Target, a DUF4362 domain-containing protein from Clostridiaceae: MNNEKPHEYLALRDTGYMTINSVIDSSGIVDNDIPIRDFFENIDLNYPSKIIIEKYTLEGEPSFKIIEFNGKKIKYIYDLSKTIDKTIKTYKGNNYKIRHESNSIYYDLYNNNKFVINMIYYQIKKI

Starting nanobody, with residues numbered sequentially along the chain: QVQLVETGGGLVQAGGSLRLSCAASGRTFSIYNMAWFRQAPGTEREFVALIKKDGSTDYADSVKGRFVISRDNDKNMAYLQMNSLKSEDTAIYYCGAIRAKYEGGIDNAELYDYWGQGTQVTVSS

This is the structural model for those sequences.
Amino acid sequence: MNNEKPHEYLALRDTGYMTINSVIDSSGIVDNDIPIRDFFENIDLNYPSKIIIEKYTLEGEPSFKIIEFNGKKIKYIYDLSKTIDKTIKTYKGNNYKIRHESNSIYYDLYNNNKFVINMIYYQIKKI
Amino acid sequence: QVQLVETGGGLVQAGGSLRLSCAASGRTFSIYNMAWFRQAPGTEREFVALIKKDGSTDYADSVKGRFVISRDNDKNMAYLQMNSLKSEDTAIYYCGAIRAKYEGGIDNAELYDYWGQGTQVTVSS
Repeated sequence: MNNEKPHEYLALRDTGYMTINSVIDSSGIVDNDIPIRDFFENIDLNYPSKIIIEKYTLEGEPSFKIIEFNGKKIKYIYDLSKTIDKTIKTYKGNNYKIRHESNSIYYDLYNNNKFVINMIYYQIKKI
Repeated sequence: QVQLVETGGGLVQAGGSLRLSCAASGRTFSIYNMAWFRQAPGTEREFVALIKKDGSTDYADSVKGRFVISRDNDKNMAYLQMNSLKSEDTAIYYCGAIRAKYEGGIDNAELYDYWGQGTQVTVSS
């Protein structure tokens, strides 16, 4: 569906924002969460930035969680276009909160103190 | 990164008082809530008190009414006033910083990003 030319791909890489990449495995585990923590610290310090998180379904289909901070608002894009759902969902807010349950860390999107959606969650792999 | 340095520990008789200080270096003090933990030999690090950036506080039951946590945001300092000290308060006291965006888990040491090196408090009977 969205078969764009190489220049559109390069345009995504040429944004003015610092872009951070991370991967959460199919079991919900990351080796370390420094990239994820760095992105959210940028929000707290009011630095515009972007993170792209790749996660695969149990069937091996890629999904992408893209979170952008423009200095004032948070935009979360859940890209399921390459899965059976074939959808892209967008959510907006102006704050986030961190929740810890069992061995998992959750980053939740808020708008004016109202919960919107959980954007990402993961467990940290112990070495 | 943030560095935390504790001072003010020492030897004190039971019933006495001490004031611990935690100096934070770095420009990210504003995104953290500050806490004190303590660890006695043969035990795990236990929560003592937390103060949020807005001044609200939380205390372990064992120190309520005896300890007072405070902070000075202009100086990047957190303080623990310890009164009516008991021998069971003997421990190494650690200053810790946890992201203010956490909802809950303030007594879980694993959620704290930064720690000081600790300061010894010894209460003699």

Every structure and effect described here comes from computation, and none has been measured in an experiment.

## Round 1: Arg99 and Glu103

We begin with Arg99His and Glu103Leu, both in the nanobody's CDR3 loop, and the calculation strongly disfavors the pair. In the starting sequence, our first parent, Arg99 lies against the target's Glu41, forms a salt bridge with its Asp44 and hydrogen-bonds to its Tyr96. The nanobody's Glu103 makes a salt bridge with the target's Lys97.

The variant has no reliable predicted placement on the target. Histidine is shorter than arginine and mostly uncharged, so it may serve those acidic neighbors poorly, but we cannot separate the two changes.

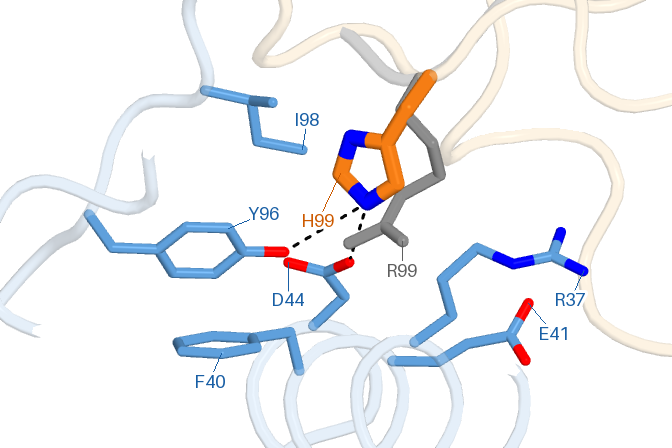
Arg99His near the target's Glu41, Asp44 and Tyr96, with the old side chain in gray, the new one in orange and target residues in blue. Each close-up shows one of several predicted models, with close polar atoms joined by dashes; the text counts only contacts that most of the models share.

## Round 2: Lys101 and Tyr102

Next come Lys101Ser and Tyr102Arg, also in CDR3, which give a far poorer predicted binder. In the parent, Lys101 bridges to the target's Asp44, hydrogen-bonds to its Asn95 and rests along its Tyr96 and Ile98, while the backbone bonds to that of Ile98. The nanobody's Tyr102 covers the same isoleucine.

Serine has neither lysine's reach nor its charge, and arginine brings a charge to a hydrophobic contact. Either could explain why the model cannot settle on a complex.

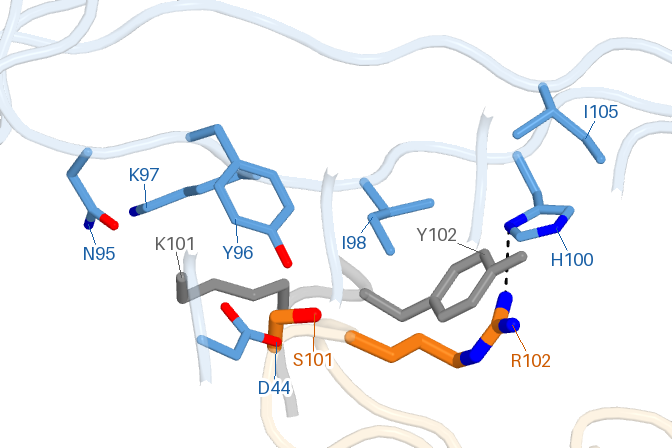
Lys101Ser and Tyr102Arg beside the target's Asp44, Asn95, Tyr96 and Ile98.

## Round 3: Arg99 and Tyr102

With Arg99Tyr and Tyr102Phe, the nanobody is much less likely to bind, by the model, and its position is again uncertain. Phenylalanine keeps a ring that could cover the target's Ile98, whereas tyrosine at 99 gives up the salt bridge to the target's Asp44. The loss of arginine is therefore the more natural suspect, though neither change is tested alone.

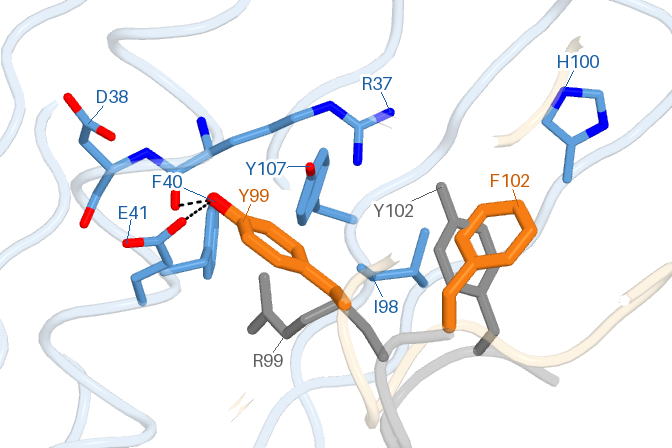
Arg99Tyr and Tyr102Phe with the target's Arg37, Glu41, Ile98 and His100.

## Round 4: Asp113

A single CDR3 change, Asp113Ala, is expected to make a weaker binder. The parent's aspartate forms a salt bridge with the target's Arg37, while sitting close to the like charge of the target's Glu41. Alanine removes both the attraction and the repulsion, and no dependable complex emerges. The aspartate seems, on balance, to be useful.

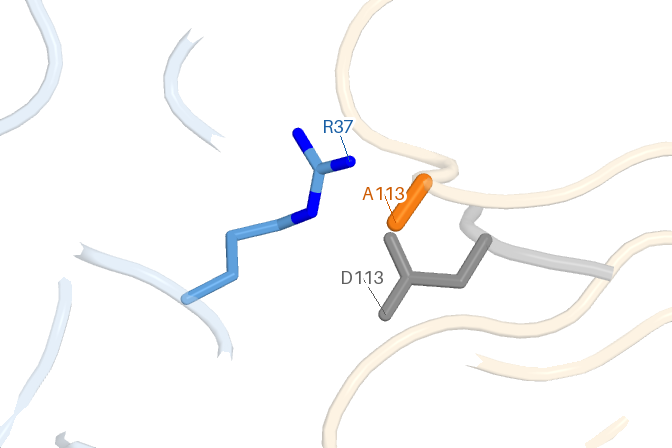
Asp113Ala opposite the target's Arg37.

## Round 5: Glu103

Now we take Glu103Val alone, and the calculation strongly favors it. Valine gives up the salt bridge to the target's Lys97, but still lies against that side chain and keeps the backbone hydrogen bond to the target's Ile98.

Why might losing a salt bridge help? Exposed charge pairs often contribute little, because water competes for both partners. Valine also favors an extended backbone, so it may steady the loop alongside the target's strand while touching the hydrocarbon part of the lysine. We carry Glu103Val forward in the new parent sequence.

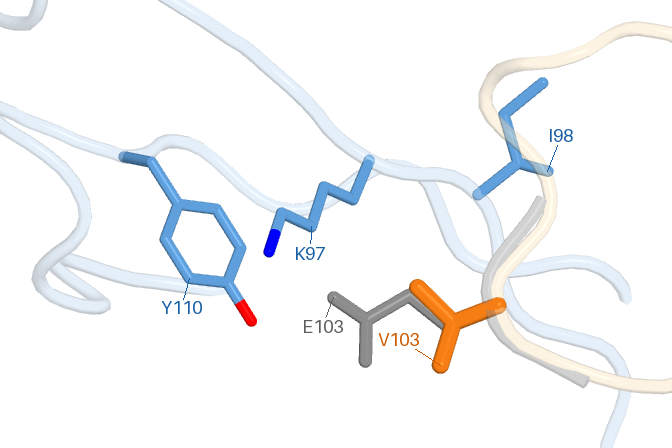
Glu103Val alongside the target's Lys97 and Ile98.

## Round 6: Tyr102

One position earlier, Tyr102Leu yields a much poorer predicted binder. Like tyrosine, leucine contacts the target's Ile98, and it also touches the target's own Arg99. In CDR1, the nanobody's Arg27 gains a salt bridge to the target's Glu41, and its Thr28 meets the target's Leu45.

These added contacts do not explain the decline. Perhaps the broad, flat tyrosine covers the strand or supports the loop in a way leucine cannot.

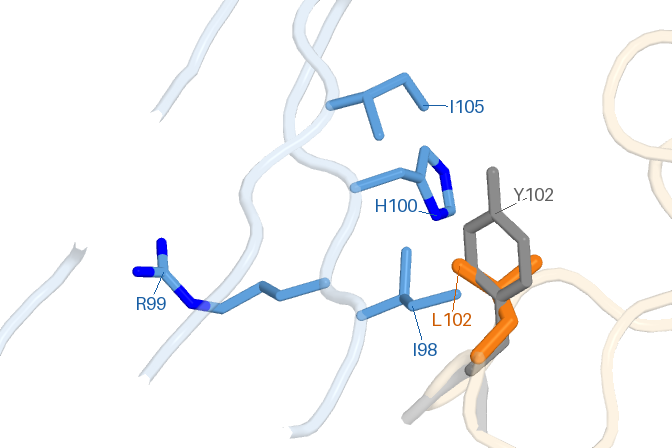
Tyr102Leu over the target's Ile98, Arg99 and His100.

## Round 7: Lys101 and Asp113

Combining Lys101Trp with Asp113Glu makes binding far less likely, by the model, which finds no trustworthy arrangement of the two proteins. Tryptophan puts a bulky, neutral ring where a slender lysine reaches the target's Asp44 and Asn95. Glutamate keeps the charge that pairs with the target's Arg37, but on a longer side chain. The first change looks more disruptive, although both may contribute.

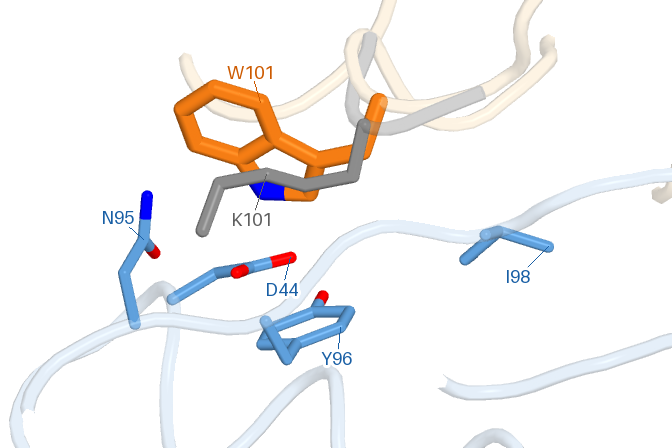
Lys101Trp among the target's Asp44, Asn95, Tyr96 and Ile98.

## Round 8: Lys101

Lys101Arg leaves predicted binding about the same. Arginine preserves the salt bridge to the target's Asp44, the hydrogen bond to its Asn95, the contacts with its Tyr96 and Ile98, and the backbone pairing. It adds a hydrogen bond to the backbone of the target's Tyr96, without evident benefit. Either long, positive side chain appears to fit, and the parent keeps its lysine.

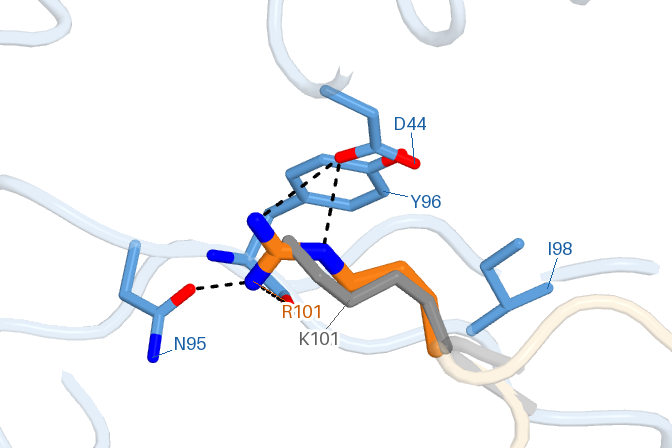
Lys101Arg with the target's Asp44, Asn95, Tyr96 and Ile98.

## Round 9: Ser30 and Lys101

Here we pair Ser30Arg in CDR1 with Lys101Tyr, and the result is expected to be a far weaker binder. The parent's Ser30 only grazes the target's Leu45, so there is little to lose there, though a large arginine could get in the way. Tyrosine at 101 cannot form the salt bridge with the target's Asp44. The variant's placement is too uncertain to show new contacts, and either change could be responsible.

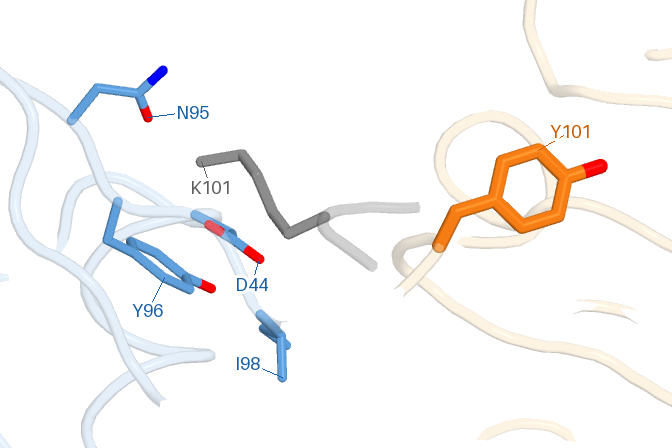
Lys101Tyr near the target's Asp44, Asn95, Tyr96 and Ile98, with the variant laid onto the parent's pose.

## Round 10: Lys101

Lys101Gly, on its own, is heavily disfavored by the calculation. Glycine has no side chain to reach the target's Asp44 and Asn95 or to lie along its Tyr96, and the model no longer docks the nanobody convincingly. Extra flexibility may also loosen the backbone pairing with the target's Ile98. This time the loss belongs to position 101 alone, which supports the idea that its long, positive side chain is an anchor.

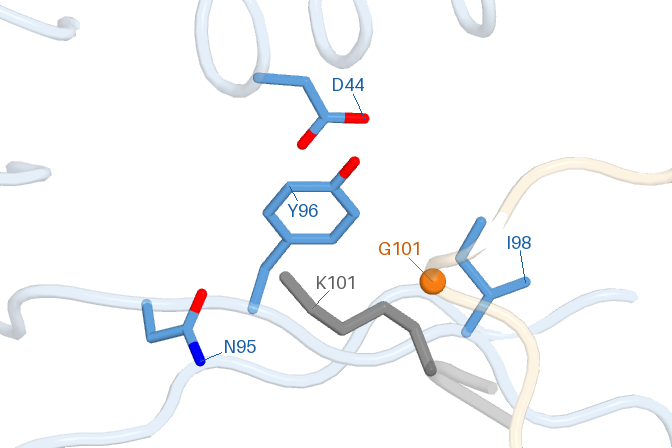
Lys101Gly facing the target's Asp44, Asn95, Tyr96 and Ile98.

## Round 11: Glu110 and Leu111

Further along CDR3, Glu110Gln and Leu111Ser make essentially no difference to predicted binding. The parent's Glu110 has no consistent target contact, and glutamine merely brushes the target's His100. Serine at 111 keeps leucine's contact with that histidine and adds a hydrogen bond, while the nanobody's Tyr102 now touches it too. Histidine can accept both polar and nonpolar neighbors, which may explain the tolerance. Neither change is retained.

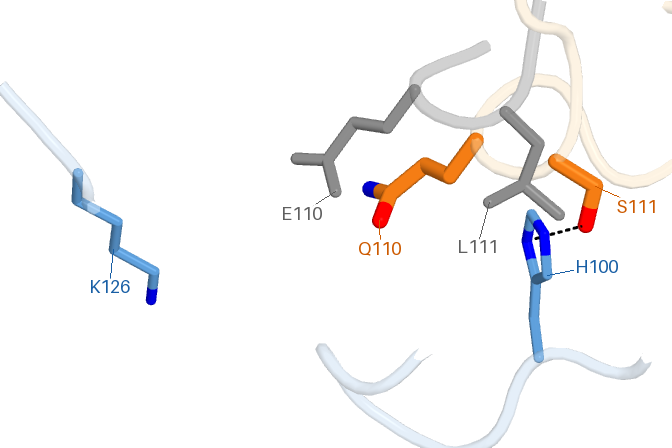
Leu111Ser and Glu110Gln with the target's His100 and Lys126.

## Round 12: Ala100 and Leu111

Ala100Ser and Leu111Val, both in CDR3, produce a better predicted binder. The nanobody's residue 100 makes no lasting target contact before or after, and its Val111 meets the target's His100 just as leucine does.

The differences appear elsewhere. The nanobody's framework residue Gln1 now touches the target's Ile34, and its Arg27 bridges to the target's Asp38 and leans on the target's Glu41. Meanwhile, the nanobody's Arg99 loses its bonds to the target's Asp44 and Tyr96, and Lys101 keeps its salt bridge to Asp44 but nestles less closely against it.

The changes may reshape the loop and shift the nanobody along the target's helical surface. We cannot credit either individually, and both enter the parent sequence.

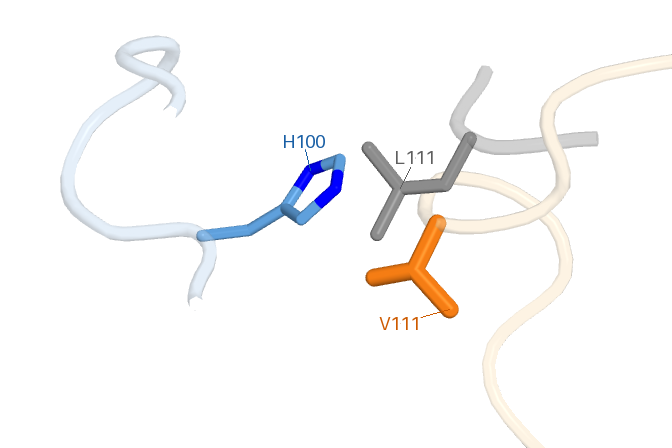
Leu111Val next to the target's His100.

## Round 13: Tyr102 and Ala109

On this parent, Tyr102Leu together with Ala109Asp is disfavored by the calculation. Leucine retains tyrosine's contacts with the target's Ile98 and His100, and CDR3 position 109 stays clear of the target. However, the nanobody's Arg27 loses the target's Asp38 and Leu45, and its Tyr114 no longer rests against the target's Arg37. The direction agrees with round 6, suggesting again that leucine is a poor substitute here, though the aspartate may play a part.

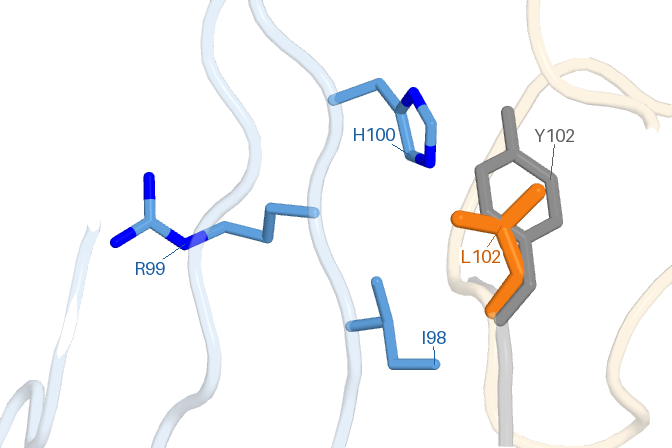
Tyr102Leu against the target's Ile98, Arg99 and His100.

## Round 14: Met34

Turning to CDR1, Met34Ile is about as likely to bind as the parent, by the model. Neither side chain makes a persistent contact with the target. This position usually points into a nanobody's core, where one hydrophobic residue can plausibly replace another. Methionine stays.

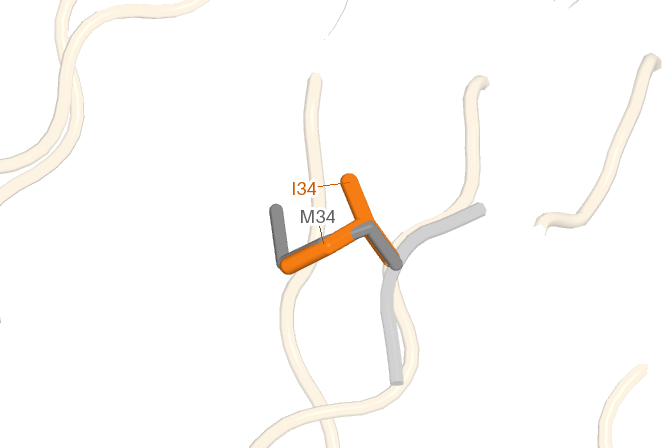
Met34Ile, with no target residue close enough to be drawn.

## Round 15: Val111 and Tyr114

With Val111Leu and Tyr114Ser in CDR3, we get a poorer predicted binder. Position 111 stays in touch with the target's His100. Tyr114, however, lies against the target's Arg37 and hydrogen-bonds to both that arginine and the target's Glu41, and the short serine keeps none of this.

The nanobody's Arg99 and Lys101 regain the contacts lost in round 12, while its Gln1, Arg27 and Tyr32 lose contacts with the target's Ile34, Leu45 and Glu41, respectively. Removing the tyrosine is a plausible cause of the decline, but restoring leucine may also matter.

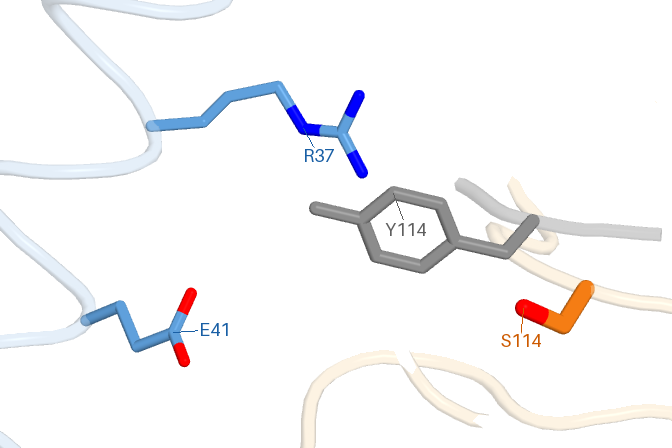
Tyr114Ser near the target's Arg37 and Glu41.

## What the target wants

The best design comes from round 12 and carries Ala100Ser, Glu103Val and Leu111Val. Its modelled interface is confident, and it is expected to be a much stronger binder than the starting nanobody.

Final sequence: QVQLVETGGGLVQAGGSLRLSCAASGRTFSIYNMAWFRQAPGTEREFVALIKKDGSTDYADSVKGRFVISRDNDKNMAYLQMNSLKSEDTAIYYCGAIRSKYVGGIDNAEVYDYWGQGTQVTVSS

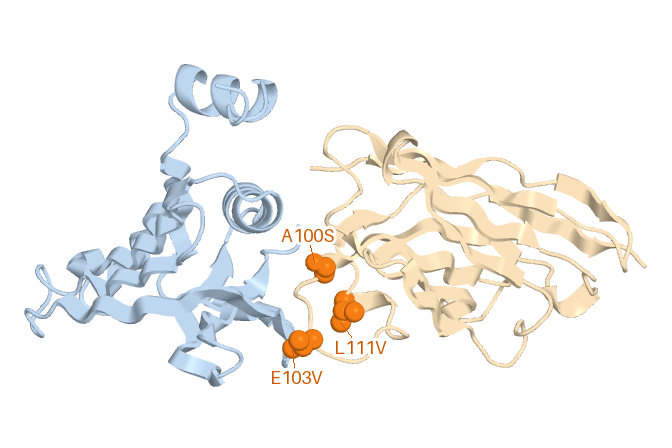
The whole final complex, with the target in pale blue, the nanobody in pale orange and side chains that differ from the start as orange spheres.

Along the target's strand, the predictions favor backbone pairing with Ile98 through nanobody positions 101 and 103. Position 101 wants lysine or arginine to reach the target's Asp44 and Asn95. Tyrosine is preferred at 102, over the target's Ile98 and His100, and valine beats glutamate at 103, beside the target's Lys97. Position 111 appears more tolerant.

On the helical side, the favored design offers the nanobody's Arg27 to the target's Asp38 and Glu41, Ile31 to the target's Leu45, Tyr32 to the target's Glu41, and Tyr114 to the target's Arg37 and Glu41. The nanobody's Arg99 sits between helix and strand, hydrogen-bonding to the target's Tyr107. These residues are not tested singly, so their roles are less certain.

The predictions argue against a neutral residue at 101, leucine at 102 and alanine at 113, even though Asp113 is not among the final contacts. More tentatively, they discourage replacing the nanobody's Arg99 or Tyr114. And they give no reason to chase every possible salt bridge, since the largest predicted gain comes from a change that gives one up.